# Changing a nanobody against the transcriptional antiterminator Rof

The target was the transcriptional antiterminator Rof from Pseudomonadota, possibly a single domain of it: MTSTAAQYSPISCEFHDRLEDLATVRRPTQIHYRDADGLLQQRTETITDVYSLGGAEYLTLKTGETLRLDQLLEVDGEKLADY

The starting design was a nanobody of 123 residues: EVQLLESGGGEVQPGGSLRLSCAASGFTDPVFATSWYRQAPGKQREWVSVITYRGNINYAESVKGRFTISRDNAKNTLYLQMSSLRAEDTAVYYCVRTVAKNIGGVPTVVKYWGQGTLVTVKP

In silico complex, binder last:
Amino acid sequence: MTSTAAQYSPISCEFHDRLEDLATVRRPTQIHYRDADGLLQQRTETITDVYSLGGAEYLTLKTGETLRLDQLLEVDGEKLADY
Amino acid sequence: EVQLLESGGGEVQPGGSLRLSCAASGFTDPVFATSWYRQAPGKQREWVSVITYRGNINYAESVKGRFTISRDNAKNTLYLQMSSLRAEDTAVYYCVRTVAKNIGGVPTVVKYWGQGTLVTVKP
Repeated sequence: MTSTAAQYSPISCEFHDRLEDLATVRRPTQIHYRDADGLLQQRTETITDVYSLGGAEYLTLKTGETLRLDQLLEVDGEKLADY
Repeated sequence: EVQLLESGGGEVQPGGSLRLSCAASGFTDPVFATSWYRQAPGKQREWVSVITYRGNINYAESVKGRFTISRDNAKNTLYLQMSSLRAEDTAVYYCVRTVAKNIGGVPTVVKYWGQGTLVTVKP
């Protein structure tokens, strides 16, 4: 059993565009995600960038903390599963 | 095989300056960010500063205007110039590198930490 997600599963283009908008406006945003240990986390963070790198997509927070986009469950009140 | 080696810590008087260095070696994976964190005795570890993949720089509010992060990509070295040091800056300072590592064909975000270098600001 791995604590990180298996292969990367791209998120919807609509949600990806929303993340890029948030990275542009850079306001504190509620995020809910699964961390590397598989634990559910809920934090208020500022998204500063979204990257495609090495066959996967990532976001970077103000602190440089980085999440693979398919770790996300909910961002800014919007659930990834609804897209 | 990968290594982050901090140096430049020491004792300094209030108002003084120090320059921390972090030499990175053995890294072959793409880098998302290079960062400084610190941990004061009895306190939680806190973020200090970052340079991201695209070169964006951010600082914790407590150090903004006093600390400057920079890097030398040719030397694969991260720096933290600290000025106007205060007693509350006393901590072990850690260099952190966040990378995209391919583990068994799965792209994974991995953080590597140095051993830390102690900065003591005398009362």

Nothing here was measured: every structure and outcome is a computed prediction. Residues are numbered sequentially along each chain, without an antibody numbering scheme.

The nanobody sat mainly against the target's strands and neighbouring loops. In CDR1, Phe32 lay against target Tyr51, Leu53, Tyr58 and Thr66, while Pro30 met target Leu53 and Ala33 met target Gly64. In CDR2, Tyr53 and Arg54 rested on target Tyr51, with Arg54 also forming a salt bridge to target Asp49 and a hydrogen bond to the backbone of target Val50. Binder Trp47, Val50 and Asn58 held the target loop at Lys62 and Thr63. In CDR3, Val106 reached target Ala6 and Gln7, Pro107 met target Ala56 and Arg68, and Val109 covered target Tyr58 and Thr66.

Each mutant was made from the running best, initially this design, and compared with it.

Mutant 1. Asn58Trp + Thr98Ser ranked about level with the start and was not kept. The tryptophan spread across target Arg26, Thr48 and Lys62 but gave up asparagine's hydrogen bond to the Lys62 backbone. Ser98, like the threonine, only grazed the target. Binder Tyr53 left target Tyr51 and binder Arg54 lost its bond to the target backbone, so gains and losses may have cancelled.

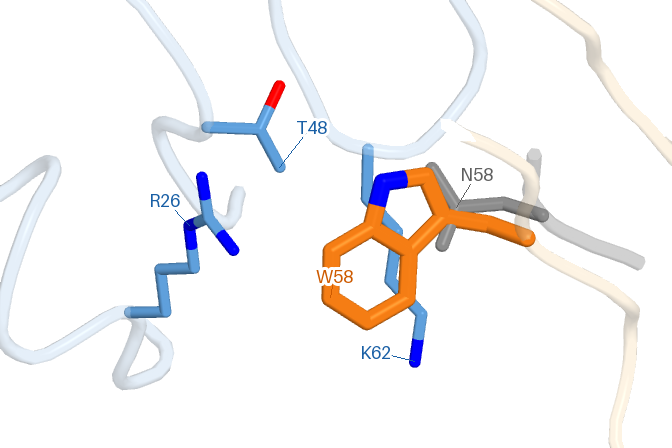
Asn58Trp near target Arg26, Thr48 and Lys62, with the old side chain gray, the new one orange and target residues blue. Only one of the repeated predictions is pictured each time, with dashes for its possible hydrogen bonds; some don't hold up in repeat predictions, and the text doesn't count them.

Mutant 2. Tyr53Lys + Ala100Thr ranked far lower. Binder Tyr53 had rested on target Tyr51, while Ala100 had only brushed target Leu53 and Tyr58. The mutant could not be placed reliably. A flexible, charged lysine may have been a poor substitute for a ring, or threonine may have lacked room.

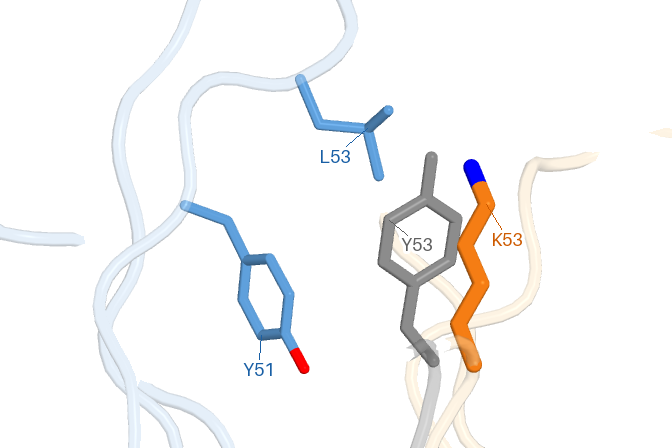
Tyr53Lys, laid onto the earlier design's pose, beside target Tyr51 and Leu53.

Mutant 3. Arg54Lys + Pro107Ile was predicted to diminish binding greatly, and gave no trustworthy pose. Lysine keeps the charge that paired with target Asp49 but lacks arginine's broad hydrogen-bonding head. Isoleucine removes the ring that sat on target Ala56 and perhaps shaped CDR3 for its backbone bond to target Arg68. Either change could have been responsible.

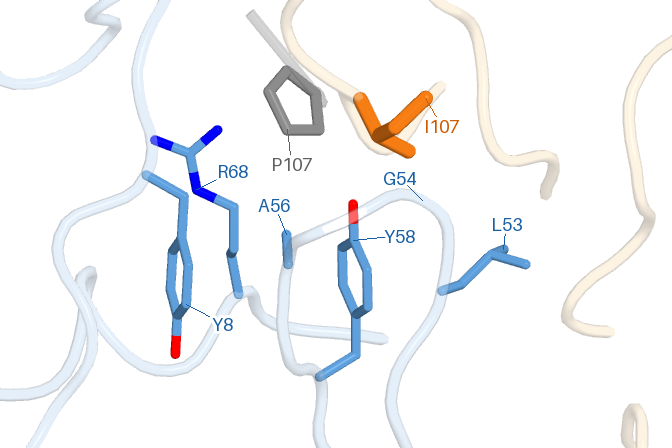
Pro107Ile with target Ala56, Tyr58 and Arg68 among the surrounding residues.

Mutant 4. With Ala33Tyr + Asn58Gln, the modelled interaction became much weaker. No dependable complex emerged, but binder Ala33 had fitted against target Gly64, where a tyrosine ring would plausibly hold the proteins apart. The longer glutamine may also have misplaced the amide that had bonded to the backbone of target Lys62.

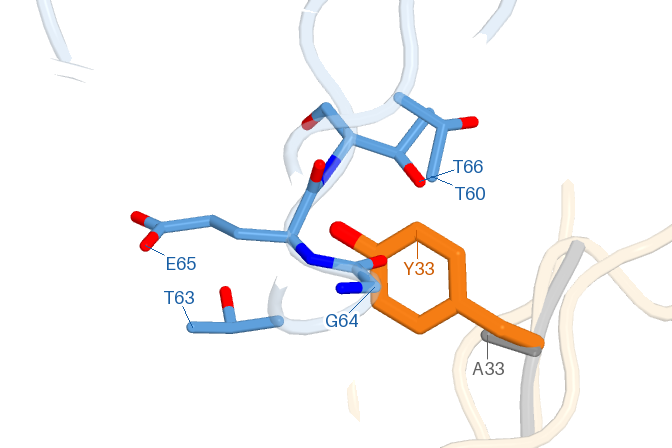
Ala33Tyr, overlaid on the earlier pose, near target Thr60, Gly64 and Thr66.

Mutant 5. Pro107Trp + Val109His ranked far worse, and its placement was uncertain. The compact proline and valine had covered target Ala56, Tyr58 and Thr66. Larger rings, one of them polar, may have disrupted that fit, although their effects could not be separated.

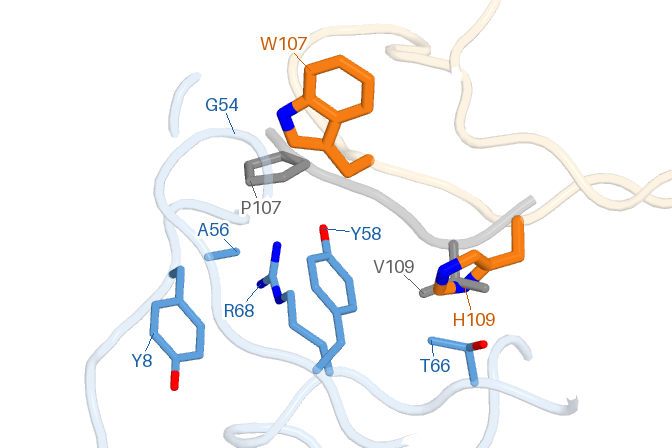
Pro107Trp and Val109His near target Ala56, Tyr58, Thr66 and Arg68.

Mutant 6. Phe32Ile ranked lower. Isoleucine kept target Tyr58 and Thr66 but no longer reached target Tyr51 or Leu53. Binder Asn56 gained a hydrogen bond to target Asp49, among other new contacts, while binder Arg54 and Asn58 lost theirs to the target backbone. A side chain that branches close to its own backbone apparently filled this site less well.

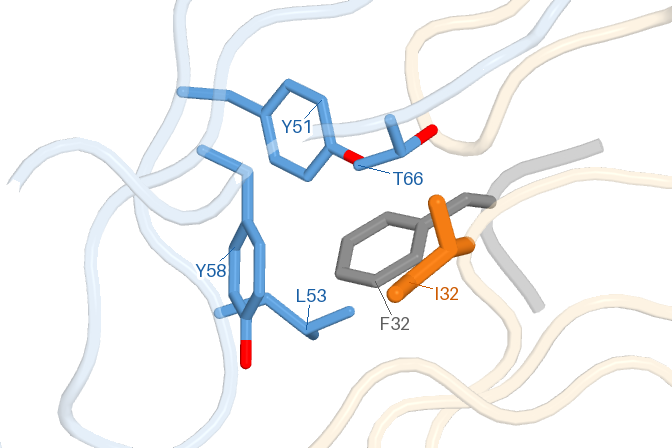
Phe32Ile among target Tyr51, Leu53, Tyr58 and Thr66.

Mutant 7. Tyr53Asp + Arg54Ile made the modelled interaction far weaker, with no reliable pose. The pair replaced both CDR2 residues resting on target Tyr51 and removed the positive partner of target Asp49. The new aspartate may also have been repelled by that acidic residue.

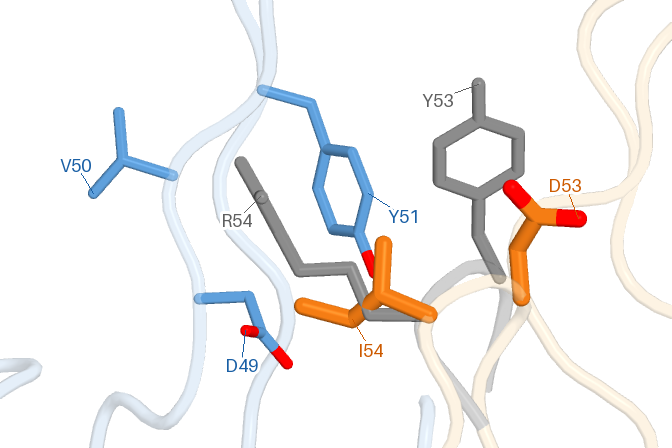
Tyr53Asp and Arg54Ile beside target Asp49, Val50 and Tyr51.

Mutant 8. Thr34Met + Val109Ile ranked worse. Binder position 34 made no lasting target contact in either form. Ile109 kept target Tyr58 and Thr66 and added Leu67, but binder Pro107 slipped off target Ala56 and binder Arg54 lost its bond to target Val50. Extra bulk at either position may have shifted the loops.

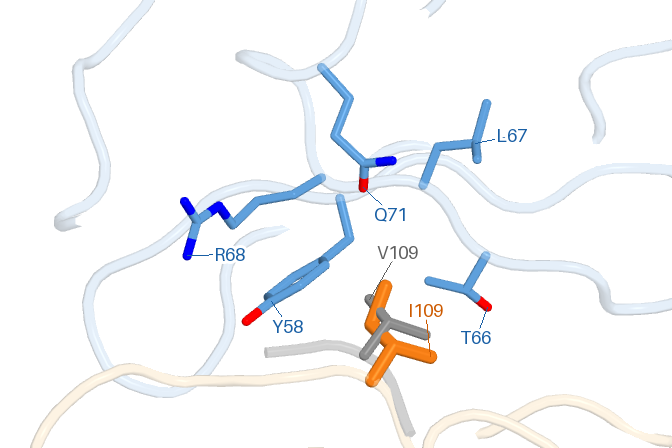
Val109Ile near target Tyr58, Thr66 and Leu67.

Mutant 9. Ser35Glu was predicted to diminish binding sharply. The small serine had lightly touched target Thr63, and the mutant had no convincing placement. Glutamate probably put a long, charged group where there was little room or water for it. A residue with little contact is not necessarily free to change.

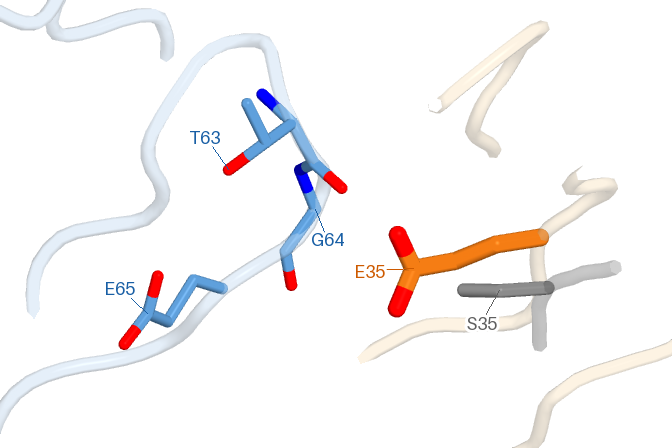
Ser35Glu beside target Thr63, Gly64 and Glu65.

Mutant 10. Ala33Leu ranked far lower and left the pose unresolved. Alanine's methyl group had met target Gly64, which has no side chain and so permits a close approach. This single change supported the suspicion from mutant 4 that binder position 33 could not accommodate bulk.

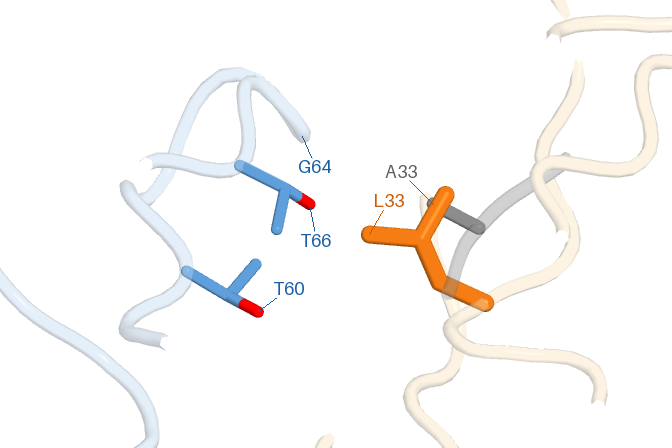
Ala33Leu near target Thr60, Gly64 and Thr66.

Mutant 11. Pro30Tyr + Thr98Ser left the ranking essentially unchanged and was set aside. Tyrosine leaned on target Leu53 as proline had, while serine lost threonine's faint contact with target Thr66. Binder Arg54 again lost its bond to target Val50, suggesting that this bond alone was not decisive.

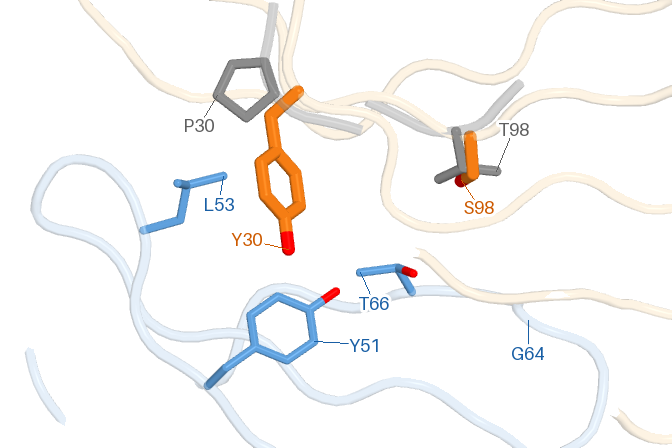
Pro30Tyr and Thr98Ser with target Tyr51, Leu53, Gly64 and Thr66.

Mutant 12. With Phe32Ile + Asn58Thr, the modelled interaction got weaker. Threonine preserved the hydrogen bond to the backbone of target Lys62 but lost the packing against that residue. Ile32 again fell short of target Tyr51 and Leu53, and given mutant 6, it could have accounted for the decline by itself.

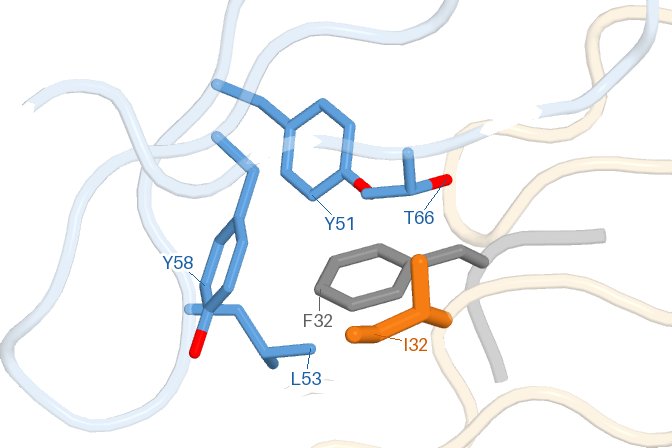
Phe32Ile facing target Tyr51, Leu53, Tyr58 and Thr66.

Mutant 13. Asn58Phe ranked higher and became the running best. The ring gave up the hydrogen bond to target Lys62, stayed against that residue and extended to target Thr48. Covering threonine's methyl group and lysine's hydrocarbon stem was plausibly worth more than the bond. Tryptophan had reached the same patch in mutant 1 without a net gain, though it was larger and came with another change.

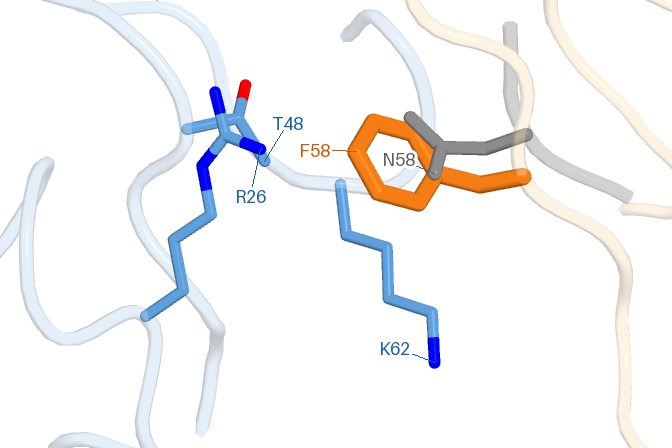
Asn58Phe beside target Arg26, Thr48 and Lys62.

Mutant 14. Phe58Ser + Pro107Ile ranked far worse than the new running best and could not be positioned with confidence. Serine removed the ring covering target Thr48 and Lys62, and isoleucine replaced the proline on target Ala56. Every replacement of binder Pro107 so far had fared badly, but always alongside a second change.

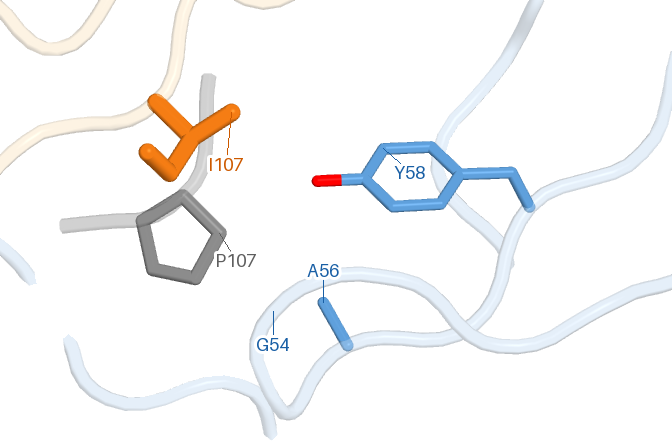
Pro107Ile near target Gly54, Ala56 and Tyr58.

Mutant 15. Thr52Asn + Thr98Tyr was predicted to boost binding, and both changes were carried forward with Phe58. The two threonines had only skimmed the target. Asn52 now hydrogen-bonded to target Asp49, and Tyr98 lay across target Gly64 and Glu65. Longer side chains seemed to close gaps at both sites, though neither could be credited alone.

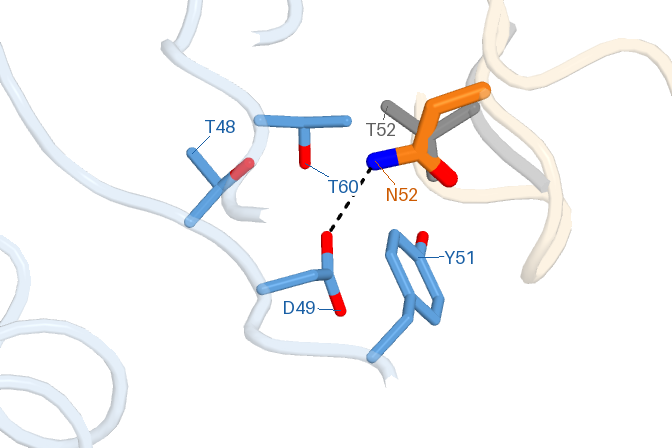
Thr52Asn near target Thr48, Asp49, Tyr51 and Thr60.

Mutant 16. Val50Asp + Gly105Thr greatly weakened the modelled interaction, leaving no credible pose. Binder Val50 had pressed against target Thr63, where burying a carboxylate would probably be costly. Binder Gly105 had made a backbone hydrogen bond to target Gln7, perhaps in a conformation that threonine adopts less easily.

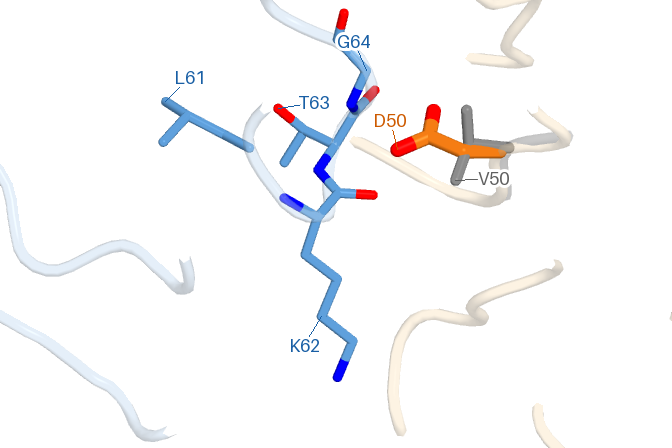
Binder Val50Asp, laid onto the earlier pose, near target Lys62, Thr63 and Gly64.

Mutant 17. Phe32Leu + Asn102Glu ranked better, and both changes joined the running best. Leucine lost target Leu53 but kept Tyr58, Thr66 and, unlike isoleucine, Tyr51, perhaps because it branches farther out. Binder Tyr53 picked up target Leu53, binder Val50 reached target Gly64, and binder Lys111 formed a salt bridge with target Asp37. Against this, binder Asn52 lost its bond to target Asp49 and binder Arg54 left target Tyr51. Binder position 102 had no persistent contact before or after, so its contribution remained unexplained.

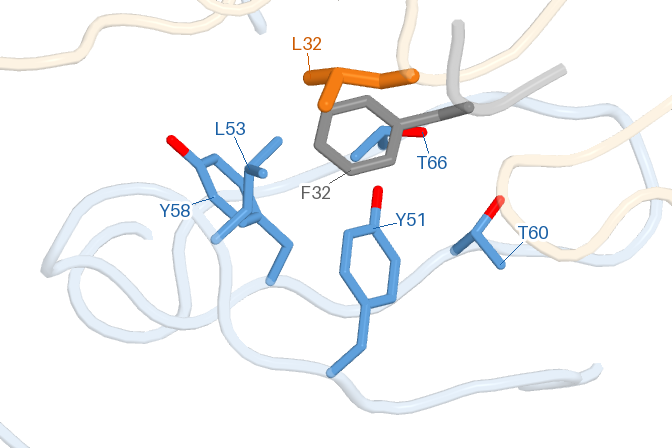
Phe32Leu among target Tyr51, Leu53, Tyr58, Thr60 and Thr66.

Mutant 18. Tyr53Ala ranked lower. The binder's ring had covered target Tyr51 and Leu53, whereas alanine scarcely reached Tyr51. Binder Arg54 also lost its bond to the target backbone, and binder Pro107 left target Ala56. The tyrosine probably helped seat the nanobody as well as covering its own patch.

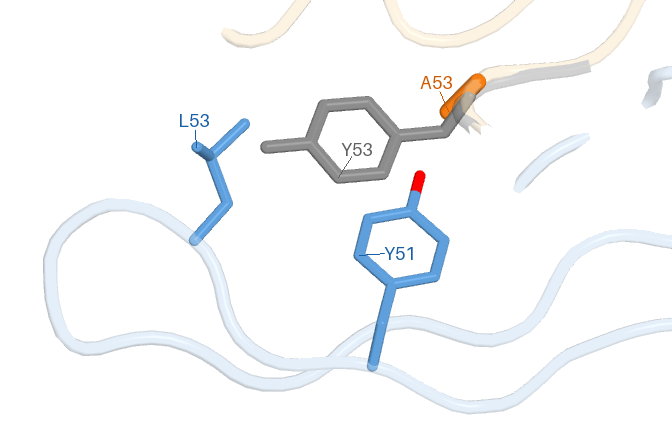
Tyr53Ala beside target Tyr51 and Leu53.

Mutant 19. Phe58Leu was predicted to diminish binding severely. Leucine kept target Thr48 but lost Lys62. Elsewhere, binder Leu32 stopped packing against target Tyr51, binder Ala33 left target Gly64, and binder Ser35 lost a hydrogen bond to target Thr63. New contacts, including a restored bond from binder Asn52 to target Asp49, did not compensate. The flat ring seemed to matter beyond its hydrophobicity, although the contacts only partly explained so large a drop.

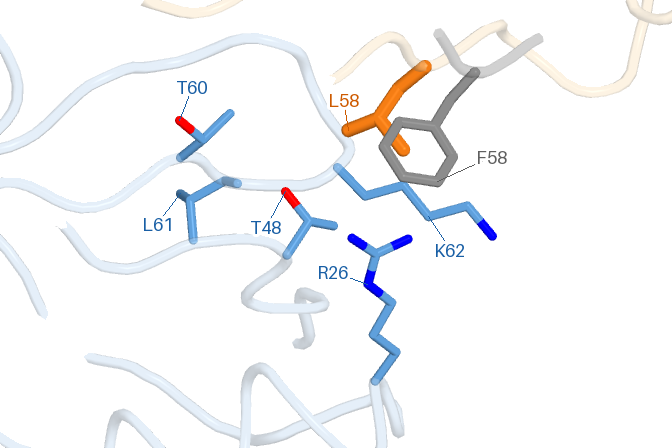
Phe58Leu near target Arg26, Thr48 and Lys62.

The best design overall was mutant 17, which carried Phe32Leu + Thr52Asn + Asn58Phe + Thr98Tyr + Asn102Glu. It ranked far higher than the start, and its interface was predicted with confidence.

Its sequence was: EVQLLESGGGEVQPGGSLRLSCAASGFTDPVLATSWYRQAPGKQREWVSVINYRGNIFYAESVKGRFTISRDNAKNTLYLQMSSLRAEDTAVYYCVRYVAKEIGGVPTVVKYWGQGTLVTVKP

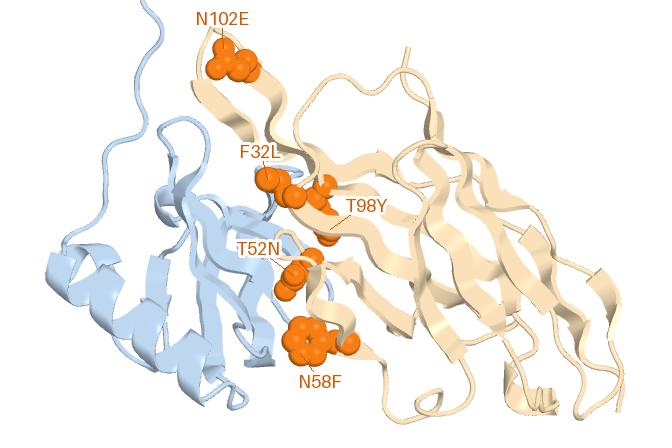
The whole final complex, with the target pale blue, the binder pale orange and side chains that differ from the start as orange spheres.

For this target, the predictions favor hydrophobic cover over the strand residues Tyr51, Leu53, Tyr58 and Thr66, supplied here by binder Leu32, Tyr53 and Val109. Leucine or phenylalanine served at binder position 32, where isoleucine ranked lower. They also favor phenylalanine at binder position 58, spanning target Thr48 and Lys62, the only gain traced to a single change.

Around target Thr63 and Gly64, they favor a close fit from small binder residues Ala33 and Ser35, with nonpolar Val50 and framework Trp47 alongside. Binder position 98 had room for a tyrosine over target Gly64 and Glu65, although that gain came jointly with Asn52. Positive side chains, binder Arg54 and Lys111, paired with target Asp49 and Asp37 respectively, and binder Pro107 held CDR3 against target Ala56 and Arg68.

The predictions argue most directly against bulk at binder position 33, glutamate at 35, and trading the rings at 53 and 58 for smaller aliphatic side chains. Acidic residues at binder positions 50 and 53, and replacement of Arg54 or Pro107, also appear best avoided, though that evidence came only from paired changes.